Scientist: The target is the flavin-dependent monooxygenase reductase subunit HsaB from Actinomycetes: MNAPEDQMWTIGGPVDAVAMRHTMAAFPSGVTILTTRLGERSVGMTISSFASVSICPPLLLQCVARGAGSLPAFRIGGSVAVNILARDQAHLAHRFASKVENRFEGVEFDTDDNGCPVLAGAAASVSGFIDRIYDAGDHVILLIRACVVRRDETLPLLYYAGRMHDWMDTVGSMVAS

The starting minibinder is: GFFTEEQYKKYLDESDLKMLRKAAKEVVEYMKKNGMPVDENSEEKAFQIAREFYMQIMAQFYGFLQ

Computed backbone of the complex, before any changes:
């Protein structure tokens, strides 16, 4: 019997933050910016935790850390827009994850019918409202009802292995291998 | 790959495919400019890889349980 050298992370090893992050990084995803309007102020934050939930009714979810400074702007019944970033918008992903005082300074956007910013050039966007909020450990889950969807003919921003990727370099390297 | 041809056909419309074919040509041009090896199969391989990545990203929207 081989005990110590056969220890596997899936058989009983603890799941720490590093192992969790490393494992989740194996799944390629898009990147979003969740926006809302709070009074006359536009609010936005970068979120990569996104999933479709239902077609009828149209529901999606996004997860927000409890410590996020923007979290109080997102309330049940509140209007939101989900901006799925295009392949050339990594700079927006960085900006809306940063500590910059005015994240919208110099950013081109329109507003939807409820005043939520819809970022110019995004690969797709969803306007809707927060249907429910669930506690989920160190995050909350925002369940969002989609009301209006928009889509452009562009590749989305690719997030994979813990970073944002240039499609041309990433795909080219895989072809060449 | 993660997806069958039936799934690609169900979830990718003609606009998606046109975009992905254009991207595959772009990848080959990028490879040439950067000294990567290119052969007669490179464009089709690029299309298949791009299609799979795109589909994985779009699965976040469609709920593949159907």
């Amino acid at each position: 019997m081989n005990a110590p050298e056969d220890q596997m992370w899936t058989i009983g090893g603890p799941v720490d933050a590093v192992a969790m992050r490393h494992t989740m990084a194996a799944f390629p995803s898009g990147v979003t910016i969740l926006t809302t309007r709070l009074g006359e102020r536009s609010v936005g934050m970068t979120i990569s935790s996104f999933a479709s939930v239902s077609i009828c009714p149209p529901l999606l979810l996004q997860c927000v850390a409890r410590g996020a400074g923007s979290l109080p702007a997102f309330r049940i019944g509140g209007s939101v827009a989900v901006n799925i970033l295009a392949r050339d918008q990594a700079h927006l992903a960085h900006r809306f994850a940063s500590k910059v005082e005015n994240r919208f300074e110099g950013v081109e956007f329109d507003t939807d019918d409820n005043g939520c910013p819809v970022l110019a050039g995004a690969a797709a966007s969803v306007s809707g409202f927060i249907d429910r909020i669930y506690d989920a450990g160190d995050h909350v889950i925002l369940l969002i009802r989609a009301c209006v969807v928009r889509r452009d003919e562009t590749l989305p921003l690719l997030y994979y292995a813990g970073r944002m990727h240039d499609w041309m370099d990433t795909v080219g390297s895989m072809v060449a291998s | 790959g993660f997806f069958t041809e039936e799934q690609y056909k169900k979830y990718l419309d003609e606009s998606d495919l046109k975009m992905l074919r254009k991207a595959a040509k772009e990848v080959v041009e990028y490879m040439k400019k950067n000294g990567m090896p290119v052969d007669e199969n490179s464009e089709e391989k690029a299309f298949q890889i791009a299609r799979e990545f795109y589909m994985q990203i779009m699965a976040q929207f469609y709920g593949f349980l159907q």

Colleague: The structures and binding effects here, however plausible, are computed rather than measured.

Scientist: The first mutant is D16E+A46S+I49E. In the binder, Asp16 forms a salt bridge with target Arg151, Ala46 grazes target Val171 and Val175, and Ile49 rests against those valines and Met174. What happens?

Colleague: The combination is predicted to be very harmful, so the starting design remains the running best. No reliable bound arrangement emerges. Placing a charge and a hydroxyl against a greasy surface is a plausible cause, though the longer Glu16 could also contribute.

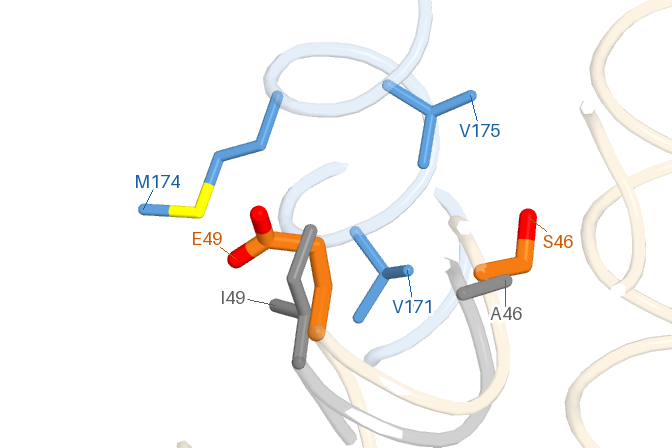
I49E and A46S beside target Val171, Met174 and Val175, with old side chains gray, new ones orange and target residues blue. Throughout, dashed lines are the polar contacts of just the one model drawn; the text follows the consensus of the predictions, so the two can differ.

Scientist: What about A23S+Y30W+K45T? Binder Ala23 brushes target Leu155 and Met168, Tyr30 contacts Met168 and hydrogen-bonds to Asp169, and Lys45 touches Val175.

Colleague: Computed binding goes down. Ser23 and Thr45 keep the same neighbors, as does Trp30, but its hydrogen bond is gone. Binder Gln60 also loses one to the target's Phe50 backbone. Those losses may explain the drop, though no mutation is isolated.

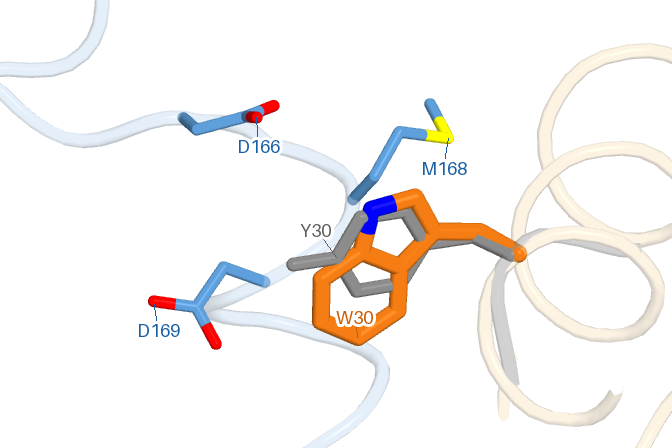
Y30W with target Asp166, Met168 and Asp169.

Scientist: Binder Ser15 hydrogen-bonds to target Glu153. How does S15N fare?

Colleague: It is predicted to be harmless, with no real gain. Asn15 touches Glu153 without the hydrogen bond, while binder Tyr62 gains a backbone hydrogen bond to target Ser52. The serine's bond seems dispensable.

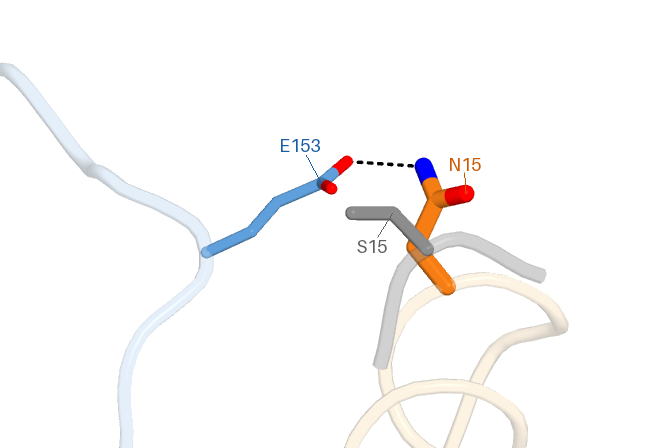
S15N next to target Glu153.

Scientist: And E26Y? Binder Glu26 makes a salt bridge with target Arg87 and leans on Met168.

Colleague: That is computed to be unfavorable. Tyr26 keeps the methionine contact but cannot supply the negative charge. Binder Gln60 also loses its hydrogen bond to target Phe50, and new contacts with target Trp167 and Phe27 apparently don't compensate.

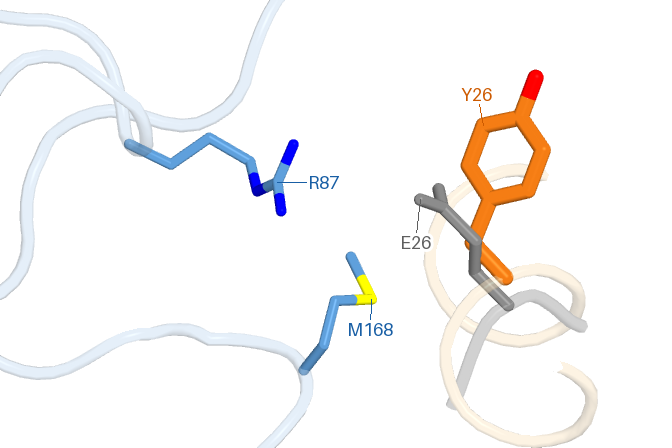
E26Y with target Arg87 and Met168.

Scientist: E26N+S42T+A59V replaces the same glutamate, along with binder Ser42 and Ala59, which skim target Val175 and Ser52, respectively. What is the effect?

Colleague: The modelled interface deteriorates. Thr42 sits more firmly against Val175, Val59 has no consistent partner, and Asn26 retains Met168 without the salt bridge. The missing charge is a likely contributor, suggesting that polarity alone is insufficient.

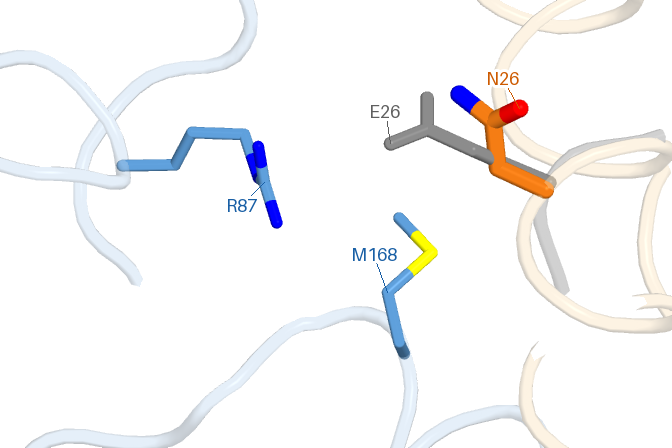
E26N near target Arg87 and Met168.

Scientist: Binder Tyr62 hydrogen-bonds to target Arg151. What does Y62R do?

Colleague: Computed binding is essentially unchanged. Arg62 puts a positive charge near Arg151, which would ordinarily be repulsive, so the contacts don't explain this tolerance.

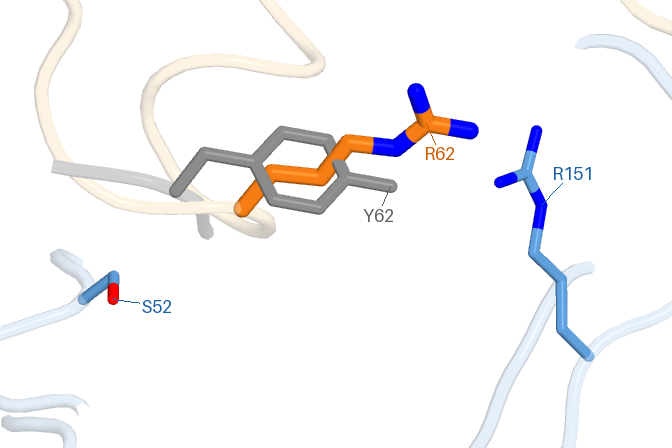
Y62R with target Ser52 and Arg151.

Scientist: How about E26F, again replacing the binder's link to target Arg87 and Met168?

Colleague: It is predicted to destabilize the complex. Phe26 touches Met168, and binder Ala50 settles against target Trp167, but the salt bridge disappears. As with tyrosine, a ring seems a poor substitute for the charge.

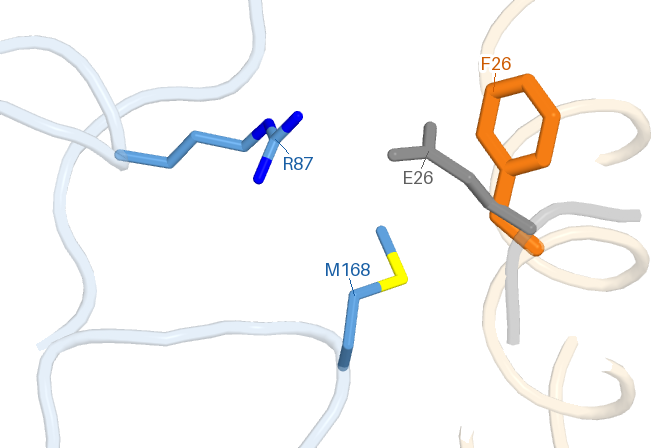
E26F beside target Arg87 and Met168.

Scientist: K45N changes the binder lysine lying against target Val175. Does that matter?

Colleague: The mutation is computed to be neutral. Asn45 still reaches Val175, and binder Ala50 gains contact with target Trp167. Neither lysine's length nor its charge appears necessary.

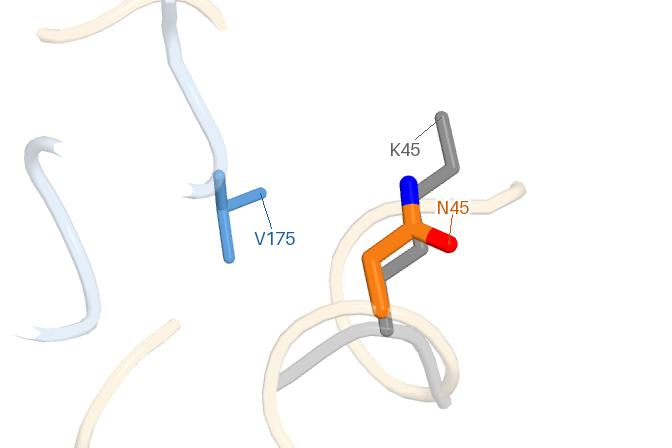
K45N next to target Val175.

Scientist: Binder Ala50, in the third helix, only grazes target Trp167 in the running best. What comes of A50V?

Colleague: The modelled interface improves, and this mutant becomes the running best. Val50 nestles against Trp167 and Val171 of the target, although binder Ile49 loses touch with Val175. Valine's extra methyl groups probably fill hydrophobic space that alanine leaves open.

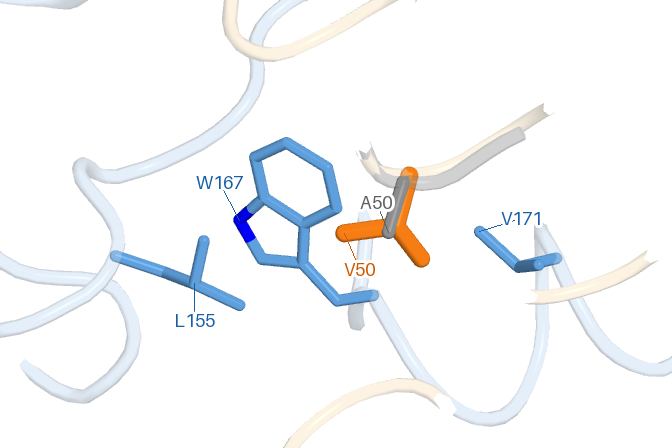
A50V among target Leu155, Trp167 and Val171.

Scientist: With Val50 in place, what about E26G? The binder glutamate still engages target Arg87 and Met168.

Colleague: The prediction is that it's harmful. Gly26 loses the salt bridge and scarcely reaches Met168. Glycine may also loosen the helix, but the missing negative charge is common to all these replacements.

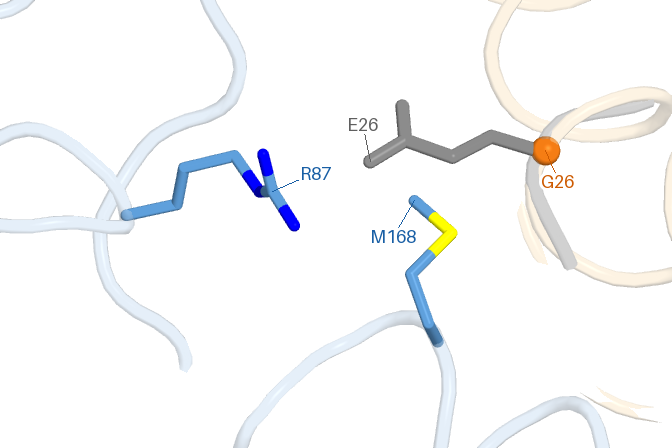
E26G with target Arg87 and Met168.

Scientist: Consider M19F+I49V+I57F. Binder Met19 lies along target Glu153, Thr154 and Leu155, Ile49 meets Val171 and Met174, and Ile57 meets Ser29, Pro156 and Trp167.

Colleague: Computed binding goes down sharply. All keep their partners, and Phe57 adds target Gly30 and Leu158. However, binder Glu26 loses its salt bridge, Phe53 loses target Leu158, and Tyr54 loses target Pro156. The bulky rings may push neighbors out of place, though the mutations' effects can't be separated.

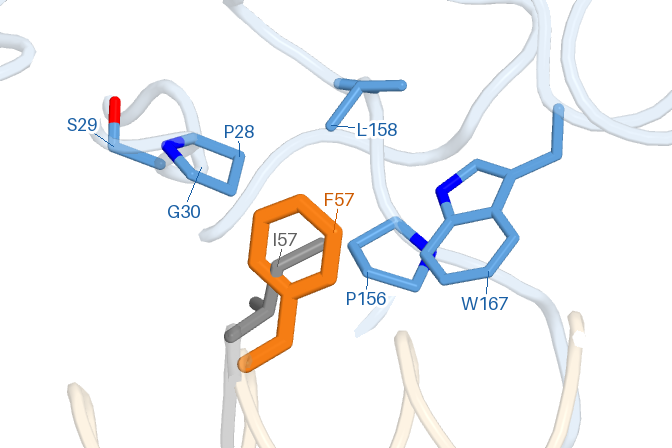
I57F among target Pro28, Ser29, Gly30, Pro156, Leu158 and Trp167.

Scientist: And Y30R+S42P+F53L? Binder Tyr30 engages target Met168 and Asp169, Ser42 brushes Val175, and Phe53 contacts Pro28, Leu158, Trp167 and Met174.

Colleague: Together they are predicted to be harmless, and the running best stands. Arg30 forms salt bridges with target Asp166 and Asp169 but approaches the like-charged Arg87. Leu53 loses Leu158, and Pro42 stays peripheral. Gains and losses may cancel.

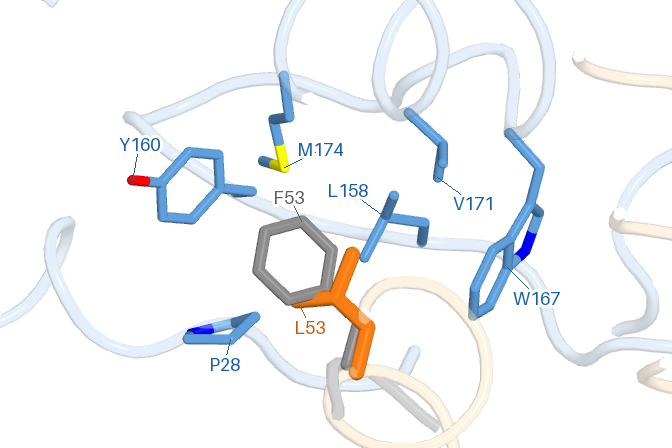
F53L with target Pro28, Leu158, Tyr160, Trp167, Val171 and Met174.

Scientist: Binder Met36, in a loop, touches target Gly172. What follows from M36K?

Colleague: Computed binding stays about level. Lys36 contacts target Ala176 instead, and binder Phe64 picks up target Ser52. The loop position may be exposed enough to accommodate a charge.

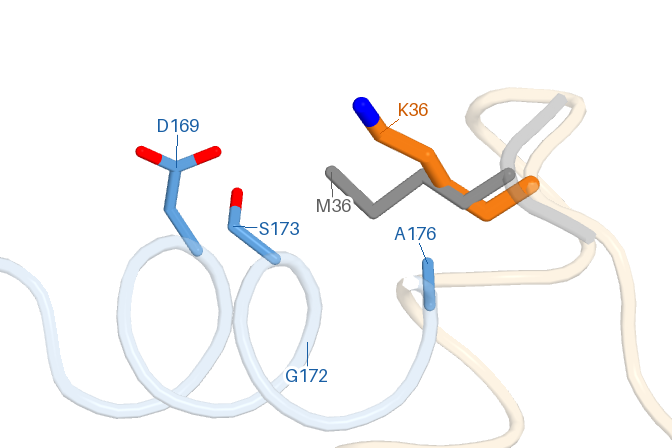
M36K near target Asp169, Gly172, Ser173 and Ala176.

Scientist: What about A23M+F61I+Y62Q? Binder Ala23 skims target Leu155 and Met168. Phe61 contacts target Phe50 and Ile84, with a backbone hydrogen bond to Ser52, while Tyr62 now only brushes Ser52 and Arg151.

Colleague: This mutant is computed to be strongly unfavorable. Met23 presses against target Arg87, Leu155 and Met168. Ile61 keeps only Phe50, Gln62 has no lasting contact, and binder Gln60 no longer rests on Phe50. Losing the ring at 61 could leave that hydrophobic patch underfilled, but crowding by Met23 is also possible.

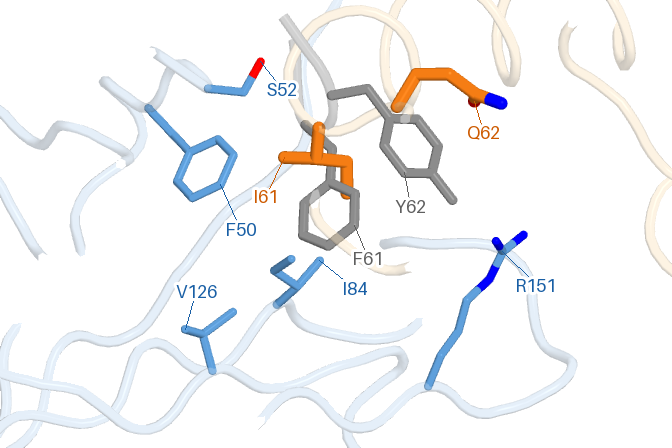
F61I and Y62Q with target Phe50, Ser52, Ile84, Val126 and Arg151.

Scientist: Take S15K+L17M+Q56M. Binder Ser15 hydrogen-bonds to target Glu153, Leu17 has no regular target partner, and Gln56 touches target Pro28. How does it compare?

Colleague: It is predicted to stabilize the complex and becomes the running best, retaining Val50. Lys15 forms a salt bridge with Glu153, Met56 covers target Phe27 as well as Pro28, and Met17 still makes no steady contact. Both charge pairing and added hydrophobic burial could help, but neither is tested alone.

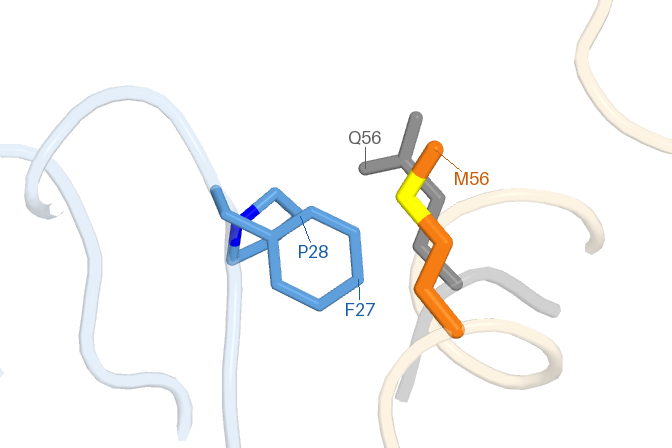
Q56M beside target Phe27 and Pro28.

Scientist: From there, what does K15I+A46T+Y54L do? Binder Lys15 pairs with target Glu153, Ala46 grazes Val171 and Val175, and Tyr54 rests on Pro156.

Colleague: The modelled interface deteriorates severely, leaving no trustworthy bound structure to inspect. Isoleucine cannot form the salt bridge, threonine might crowd the valines, and leucine lacks the ring that covered the proline. Any of these could contribute.

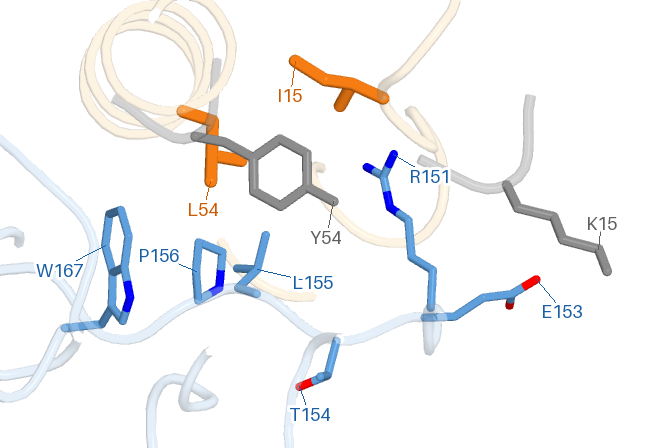
Y54L and K15I with target Arg151, Glu153, Thr154, Leu155, Pro156 and Trp167.

Scientist: Which design is best overall?

Colleague: The one carrying S15K+L17M+A50V+Q56M, whose predicted binding is far better than the starting design's, with a confidently modelled interface: GFFTEEQYKKYLDEKDMKMLRKAAKEVVEYMKKNGMPVDENSEEKAFQIVREFYMMIMAQFYGFLQ

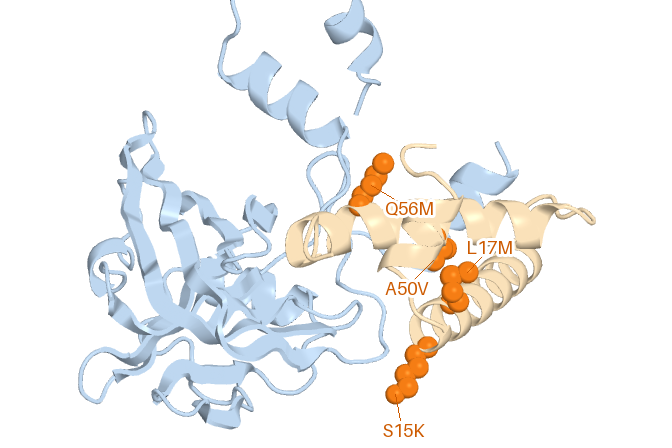
The whole final complex, with the target pale blue, the binder pale orange and side chains that differ from the start as orange spheres.

Scientist: So what does this target want from a binder?

Colleague: The predictions favor a snug hydrophobic core flanked by complementary charges. Binder Val27, Met31, Ile49, Val50 and Phe53 cover the target helix running from Trp167 to Ala176, with valine preferred over alanine at 50. Binder Tyr54, Met56 and Ile57 cover the target loops around Pro28 and Pro156, and Phe61 meets target Phe50, Ile84, Ala124 and Val126.

Among polar contacts, the clearest preference is for glutamate at binder position 26, facing target Arg87. The best model also pairs binder Asp16 with target Arg151, Lys15 with Glu153, and Tyr30 with Asp169, though those have less direct support. Binder positions 36, 45 and 62 tolerate the single substitutions tried.

The predictions argue against removing the charge at 26. More tentatively, since the evidence comes from combined mutations, they discourage polar groups at 46 and 49, bulky rings at 19 and 57, and giving up the aromatic side chains at 54 and 61.